Client: The target is the DUF779 domain-containing protein from Microbacterium esteraromaticum.

Target sequence: MPAQQRPVGTRLTRTERQLMELLCSGTDAQSAIAREQLMQAQWGGYPHAECECFLLTFAGRAGLAPIDHDGGPFAMVEVSAHSETLGFIELWVVDGYLHSVDYMPFGDDHVQIPTRETHELTFAGRG

Starting nanobody, numbered sequentially like the target: QVQLQESGGGLVQAGGSLRLSCAASGSLKGLSGMGWYRQAPGKQRELVAAIIWNGRIVYANSVKGRFTISRDNAANTVYLQMNSLKPEDTAVYYCNVFLSIAPFNSEDYWGQGTQVTVSS

Predicted structure:
């Protein structure tokens, strides 16, 4: 259902950008590098038909410092509604660059990535 | 391959306490969370409590203040201390381990479940 006609390399939607800003909101040095990368990031596609999880891409990486991170997700955002936690949204970094946003629900998967218009989203920390 | 060993369930009177434990072993590369779910007859499985990789703890609203999740990192063991138990806490409790190995490549592992029965 979430497949939409949208060229790779276009701007993130307002909702996607707000989510990325929250995911990159950590106070540490690597989050600062992530925010610099975010200024150049573009929408890279929906890799799955079952959700609006999305890829990030860059027209070029010149002048962008790589993020130093390995192991699991770089950062997470807690998703809640009616005072109940529904899952976490994960930001992934691959080879030093912002790569993708993936939704990890506690219940059955849903088509849409939660937004601030439909859910409470709270920065849950860096990995 | 991940192996989970659960223990601690049983029958208890309302107001009583139980402590569940779950030891995880095997390949835990990419561990993103450990926790407990429960499923009562005729209901969907629901999250009870979880600890995620950055130490954040999540509780279902129905158990806040009564249940405490903790983790022994040296033993990869998660515990659920259940106090002030109520008949509505009656369910099969499942240990869960969640691995996020790479973007869009994650796996859930589940224990076989342990019955908790709270009599009135």
């Amino acid at each position: 259902m979430p497949a939409q006609q949208r060229p790779v390399g276009t701007r993130l939607t307002r909702t996607e950008r707000q989510l990325m800003e929250l995911l990159c909101s950590g106070t540490d040095a690597q989050s600062a590098i992530a925010r610099e990368q975010l200024m150049q990031a573009q929408w890279g596609g929906y890799p799955h038909a079952e959700c609006e999880c999305f890829l990030l891409t860059f027209a070029g990486r010149a002048g962008l410092a790589p993020i130093d991170h390995d192991g699991g997700p770089f950062a997470m955002v807690e998703v809640s509604a009616h005072s109940e936690t529904l899952g976490f949204i994960e930001l992934w970094v691959v080879d030093g660059y912002l790569h993708s946003v993936d939704y990890m629900p506690f219940g059955d998967d849903h088509v849409q990535i939660p937004t601030r218009e439909t859910h409470e989203l709270t920065f849950a920390g860096r990995g | 391959q991940v192996q989970l060993q659960e223990s601690g369930g049983g029958l208890v009177q309302a107001g009583g306490s139980l402590r569940l434990s779950c030891a995880a072993s095997g390949s835990l590369k990419g561990l993103s969370g450990m926790g407990w779910y429960r499923q009562a007859p005729g209901k969907q499985r629901e999250l009870v409590a979880a600890i995620i990789w950055n130490g954040r703890i999540v509780y279902a609203n129905s158990v806040k203040g009564r249940f405490t999740i903790s983790r022994d990192n040296a033993a990869n063991t998660v515990y659920l201390q259940m106090n002030s138990l109520k008949p509505e806490d009656t369910a099969v409790y499942y240990c869960n381990v969640f691995l996020s190995i790479a973007p869009f490549n994650s796996e859930d592992y589940w224990g076989q479940g342990t019955q908790v029965t709270v009599s009135s």

Consultant: Every structure and binding outcome here is a computational prediction, not a measurement.

Client: Take the nanobody changes N54E+F104I. N54, in CDR2, hydrogen-bonds to the backbone of target A124. F104, in CDR3, packs against target P47, H48, C53, L55, S100 and D102. Tighter, looser or the same?

Consultant: Far looser, as predicted, with no reliable pose. Isoleucine may underfill the pocket around F104, though the new charge at 54 could also contribute.

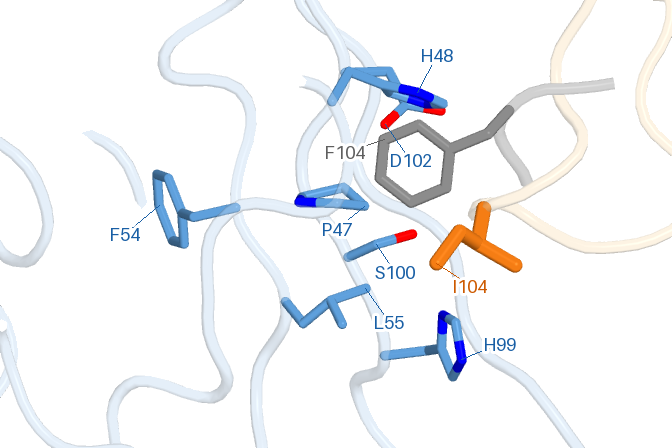
F104I near target P47, H48 and L55, with old side chains gray, new ones orange and target residues blue. Here and below, any dashes link polar atoms that lie close in one sampled model; the description keeps to bonds found in a majority of the models.

Client: W53, in CDR2, covers target P73, A75, M76, R126 and G127, while CDR3's I101 grazes target W92. Does W53G+I101P make the association less stable?

Consultant: Yes, in the model. Proline packs against W92, but glycine keeps little contact, the pose shifts, and nanobody P103 loses target W92, V94 and H99. Either change could disturb the loops.

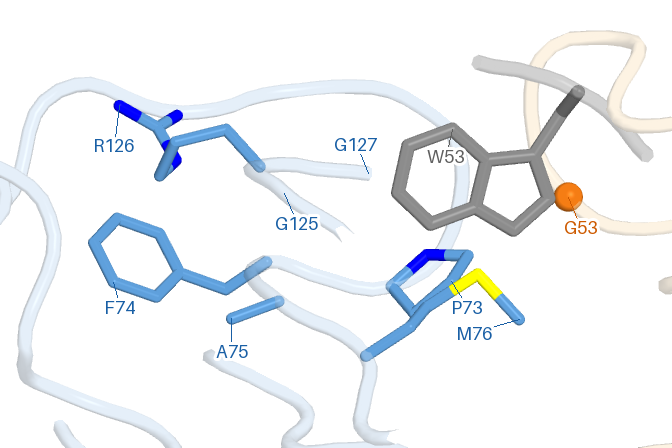
W53G near target P73, M76 and R126.

Client: Would A102V+F104W compromise the hold? CDR3's A102 brushes target W92, and F104 fills its pocket.

Consultant: Yes, the predicted hold weakens. Valine still just brushes W92, while tryptophan loses target H48 and C53, perhaps too bulky to sit properly.

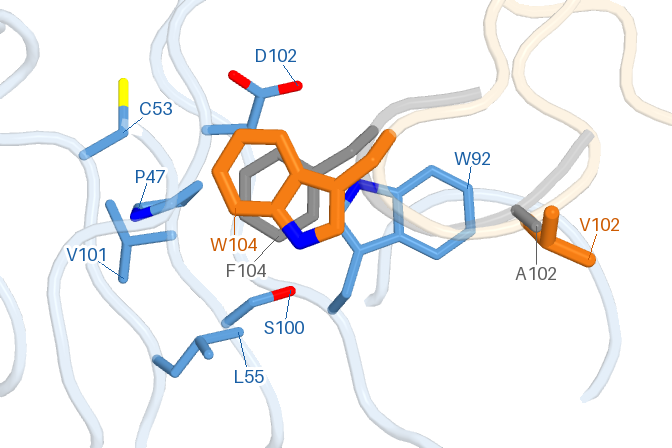
F104W and A102V near target P47, L55 and W92.

Client: Which way does binding move with S32A+W53R? CDR1's S32 skims target P73, part of the patch W53 covers.

Consultant: Upward, by prediction, making this the running best. Alanine has no lasting contact, and arginine keeps only P73 and M76. The ring seems dispensable, but these contacts don't explain the gain.

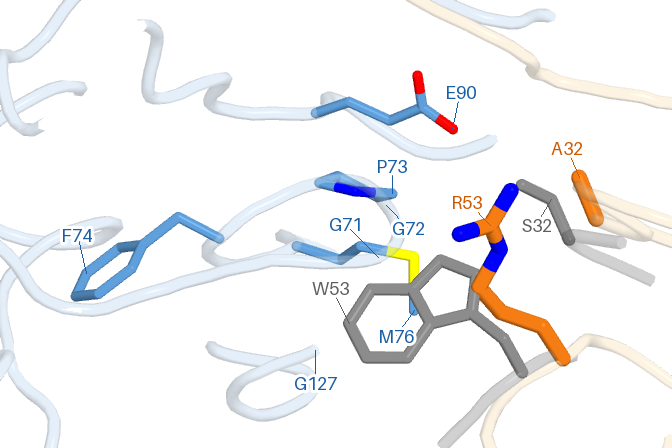
W53R and S32A near target P73, M76 and E90.

Client: Is V58H+P103Y bad news? CDR2's V58 rests on target T85, and CDR3's P103 on target W92, V94 and H99.

Consultant: Very bad news: predicted binding falls far below the running best, without a dependable pose. Both replacements are bulkier, and losing proline may loosen the loop.

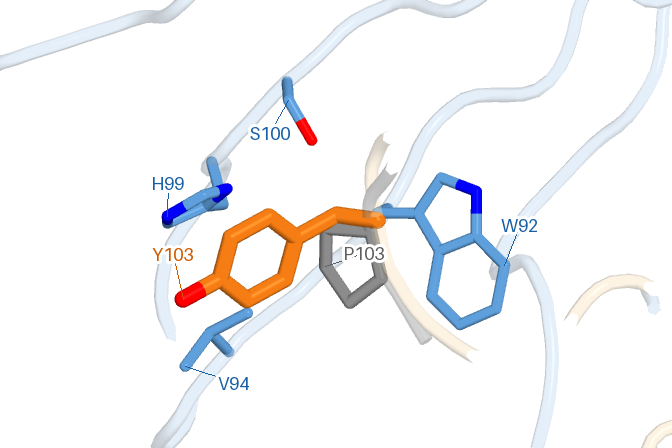
P103Y near target W92, V94 and H99.

Client: Would V58S+F104K leave binding unaffected? It replaces the valine on target T85 and the ring in the pocket.

Consultant: No, predicted binding drops sharply, and no convincing pose emerges. Burying lysine's charge is probably costly, and serine offers less nonpolar surface.

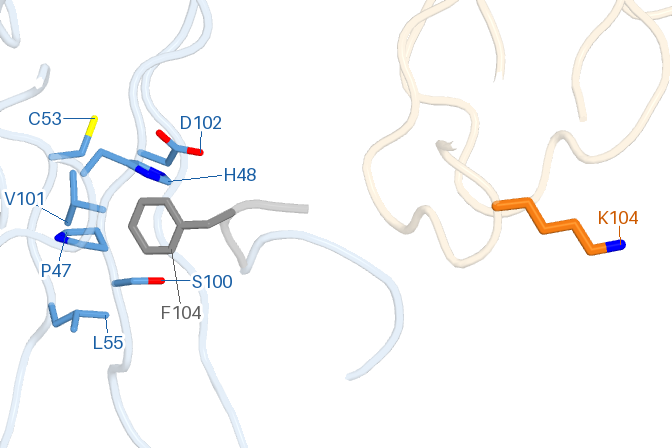
F104K laid onto the earlier design's pose, near target P47, L55 and D102.

Client: What is the verdict on I52T+I101T? CDR2's I52 packs against target F88 and F106, and I101 grazes target W92.

Consultant: Much looser, in the model. T101 still grazes W92, but T52 loses F106, and nanobody R53 loses target P73. Polar threonine probably suits those aromatic rings poorly.

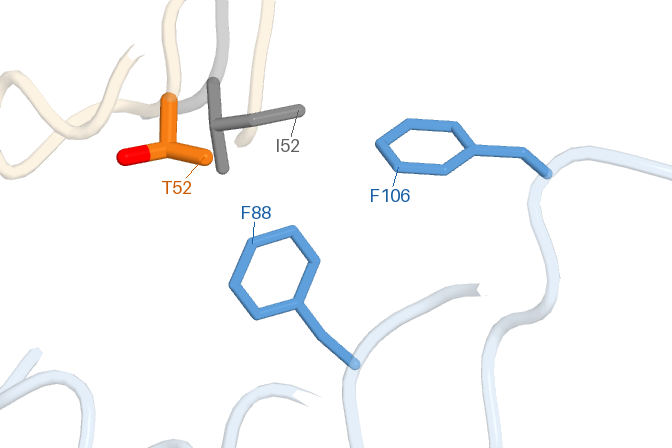
I52T near target F88 and F106.

Client: Does I52V+A102V+F104V destabilize the complex? These positions touch target F88 and F106, target W92, and the pocket, respectively.

Consultant: Yes, greatly, by prediction, leaving no trustworthy pose. Valine seems too small to replace the ring at 104, though three changes share the result.

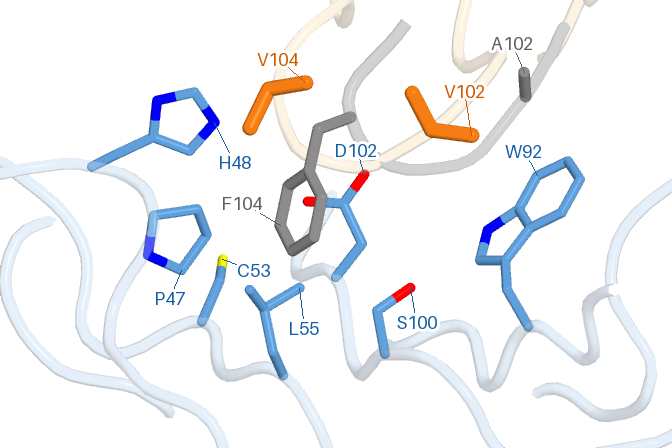
F104V and A102V near target P47, L55 and W92.

Client: Would V58R+S100G weaken the grip? V58 sits on target T85, and CDR3's S100 hydrogen-bonds to target E90.

Consultant: Yes, severely, in a prediction that settles on no clear pose. Arginine may crowd its site, while glycine removes the hydroxyl and adds flexibility.

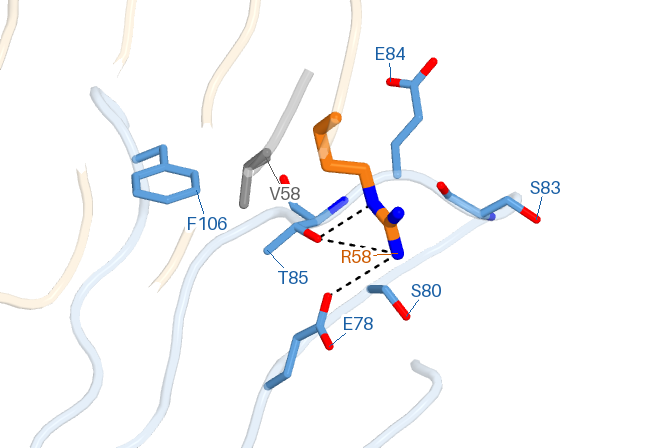
V58R near target E78, T85 and F106.

Client: Where does I52Y+S100H+A102E take binding? I52 meets target F88 and F106, nanobody S100 bonds to target E90, and A102 brushes target W92.

Consultant: Far downward, as modelled. Tyrosine keeps both rings, glutamate still brushes W92, and histidine bonds to target E90 and D102 while packing against W92 and M104. The added contacts leave the drop unexplained.

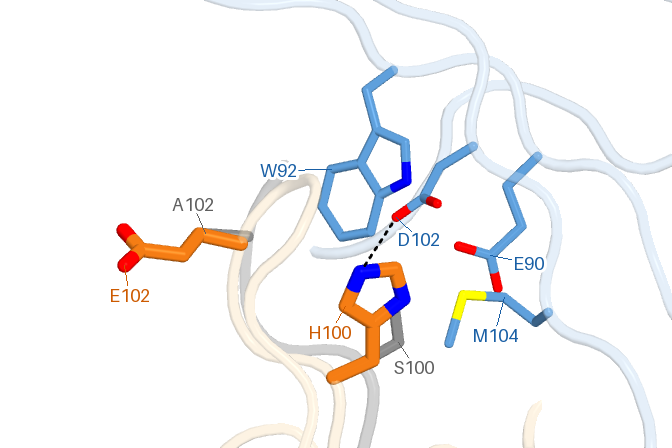
S100H and A102E near target E90, W92 and D102.

Client: Is R56H+F104H harmful? CDR2's R56 forms a salt bridge with target E78, and F104 occupies the pocket.

Consultant: Yes, very, by prediction. H56 hydrogen-bonds to E78 and reaches target F88. H104 bonds to target D102 but loses H48, C53 and S100, so polar bonds seem a poor substitute for packing.

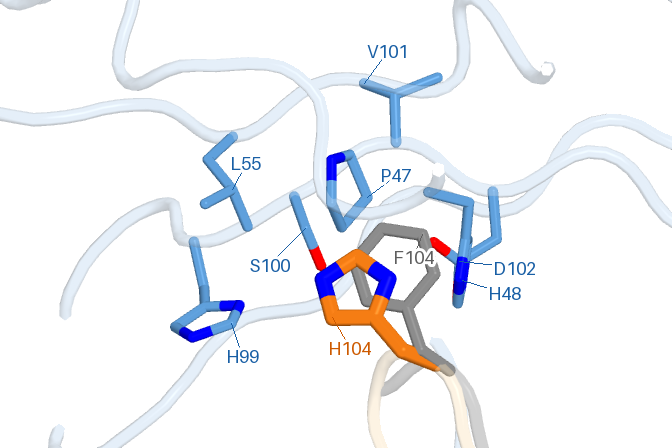
F104H near target P47, L55 and D102.

Client: Is binding indifferent to R56N+F104Y, at that same E78 bridge and pocket?

Consultant: No, predicted binding drops. Asparagine hardly reaches E78. Tyrosine hydrogen-bonds to the backbone of target F54 and V101 but loses L55, perhaps because its hydroxyl displaces the ring.

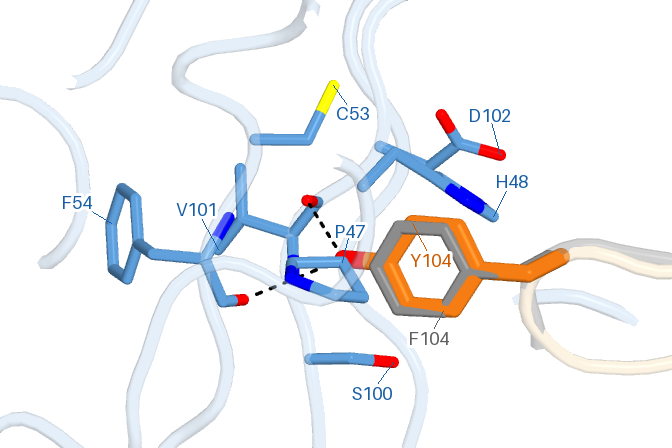
F104Y near target H48, F54 and V101.

Client: Tighter, looser or the same with R56L+P103Y+F104L? R56 pairs with target E78, P103 lies on target W92, V94 and H99, and F104 fills the pocket.

Consultant: Looser, the model says. L56 finds target F88, but Y103 keeps only H99, and L104 only P47, H48 and D102. Thinner CDR3 packing may outweigh a new bridge from nanobody R53 to target E90.

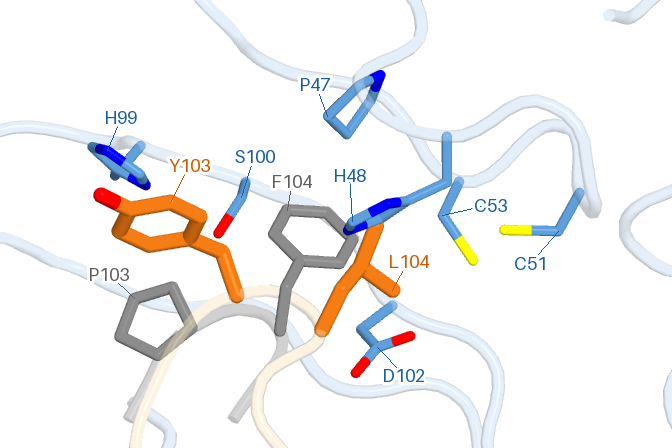
F104L and P103Y near target P47, H48 and H99.

Client: Does R56Y+V58F+F98M cost stability? R56 and V58 contact target E78 and T85, and CDR3's F98 packs against target M104.

Consultant: Yes, a great deal, as computed. Y56 bonds to E78 and F58 spreads across target E78, T85 and F88, but M98 loses M104, and nanobody I52 loses target F106. Two new rings may crowd CDR2.

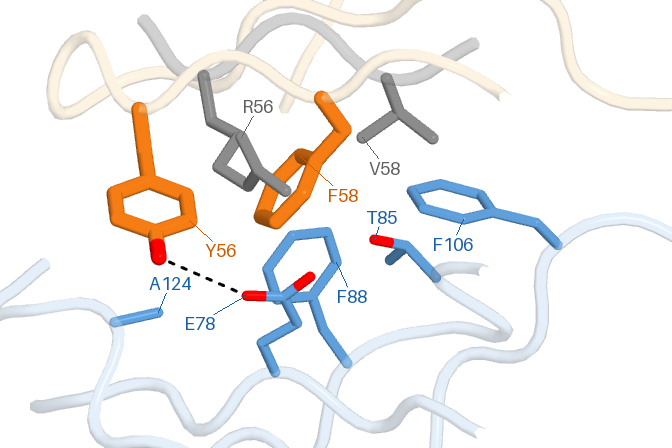
V58F and R56Y near target E78, T85 and F88.

Client: Would R56F+S106T compromise the hold? R56 bridges to target E78, and CDR3's S106 skims target M104.

Consultant: Unlikely; the predicted hold is about the same. Threonine still skims M104, and phenylalanine packs against E78 and target F88, apparently compensating for the bridge. The running best stays.

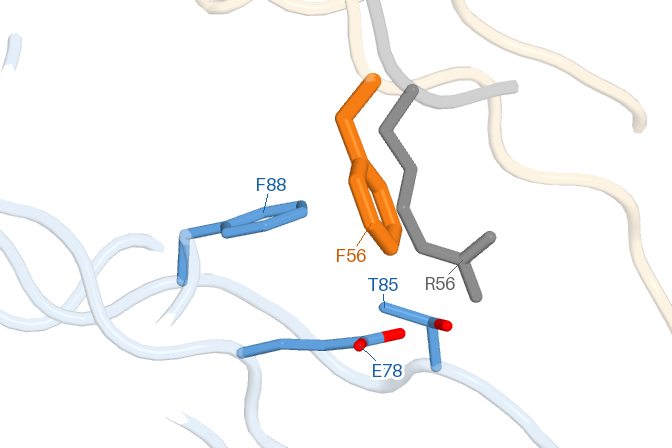
R56F near target E78, T85 and F88.

Client: Which direction with G33L+R56I+F98R? CDR1's G33 has no stable contact, R56 pairs with target E78, and F98 rests on target M104.

Consultant: Upward, by prediction, and this becomes the running best. L33 packs against target M104 and F106, and I56 against F88 and A124. R98 keeps M104 and hydrogen-bonds to the backbone of target P105, though nanobody S100 loses its E90 bond. Fuller nonpolar coverage probably helps, but no change is isolated.

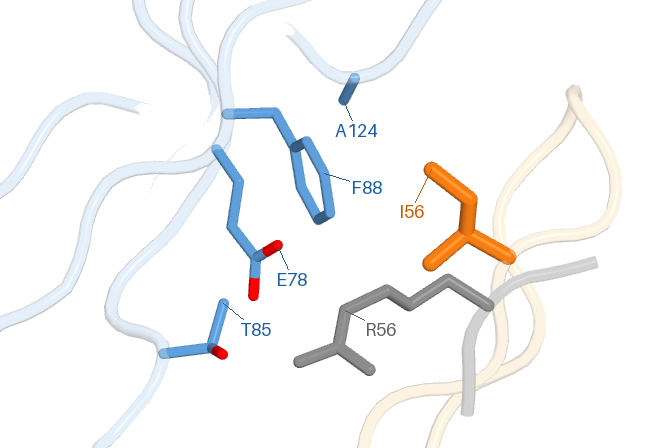
R56I near target E78, F88 and A124.

Client: Is I52V+A102R bad news? I52 now touches target M76, F88, M104 and F106, and A102 brushes target W92.

Consultant: Neither good nor bad, as modelled, so it isn't kept. Arginine only brushes W92, and valine retains F88 and F106, which may suffice. That hints at F104V as the main problem in the triple-valine variant, although the background differs.

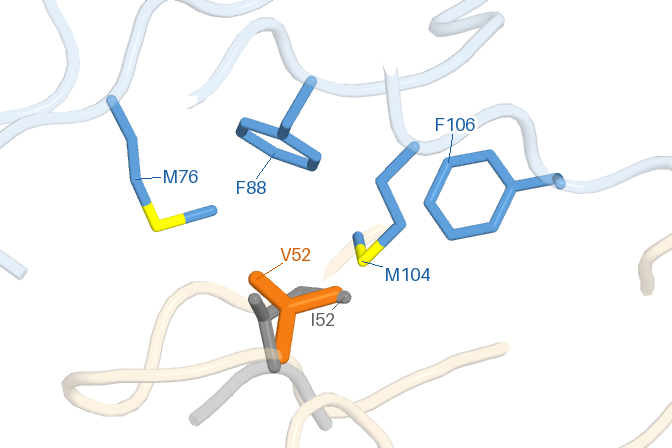
I52V near target M76, F88, M104 and F106.

Client: Would N54K+E107L leave binding unaffected? N54 now lightly touches target M76, A124, R126 and G127, and CDR3's E107 makes no steady contact.

Consultant: Yes, essentially, by prediction, and it isn't kept. Lysine packs against G127, while leucine stays off the target. Nanobody R53 gains a bridge to target E90, perhaps offset by L33 losing target M104 and I56 losing A124.

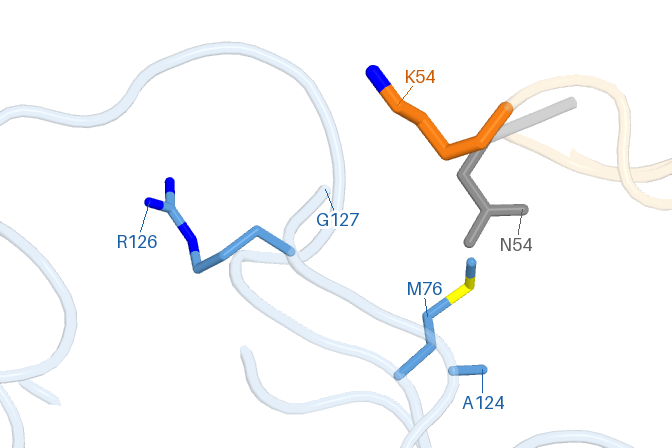
N54K near target M76, A124, R126 and G127.

Client: Which design is best overall?

Consultant: The one carrying S32A+G33L+W53R+R56I+F98R, predicted to bind far better than the start, with a confidently modelled interface.

Final sequence: QVQLQESGGGLVQAGGSLRLSCAASGSLKGLALMGWYRQAPGKQRELVAAIIRNGIIVYANSVKGRFTISRDNAANTVYLQMNSLKPEDTAVYYCNVRLSIAPFNSEDYWGQGTQVTVSS

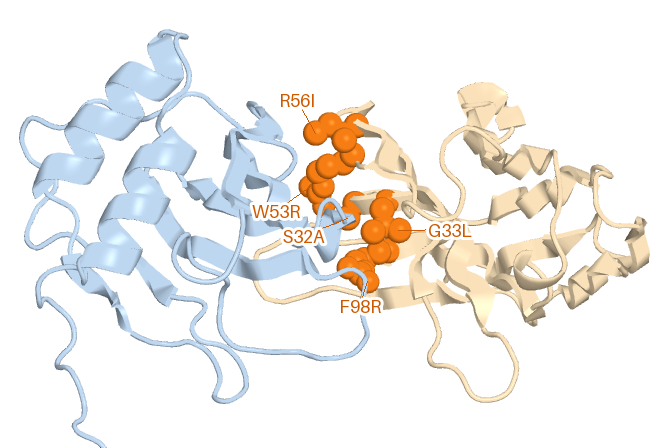
The final complex, with the target pale blue, the nanobody pale orange and changed side chains as orange spheres.

Client: What does this target want from a binder?

Consultant: The predictions favor phenylalanine at nanobody 104, in the pocket around target P47, H48, C53 and L55, with P103 against target W92. They also favor aliphatic side chains at nanobody 33, 52, 56 and 58, covering target M76, T85, F88, M104 and F106. Nanobody R53 lies across target P73 and M76, while R98 and framework Y37 and N61 hydrogen-bond to the target's backbone. The salt bridge to target E78 appears expendable.

They argue against replacing nanobody V58, S100, P103 or F104, or putting threonine or tyrosine at 52. Each of those changes came with others, so individual blame is uncertain, but every variant containing one is predicted to bind worse.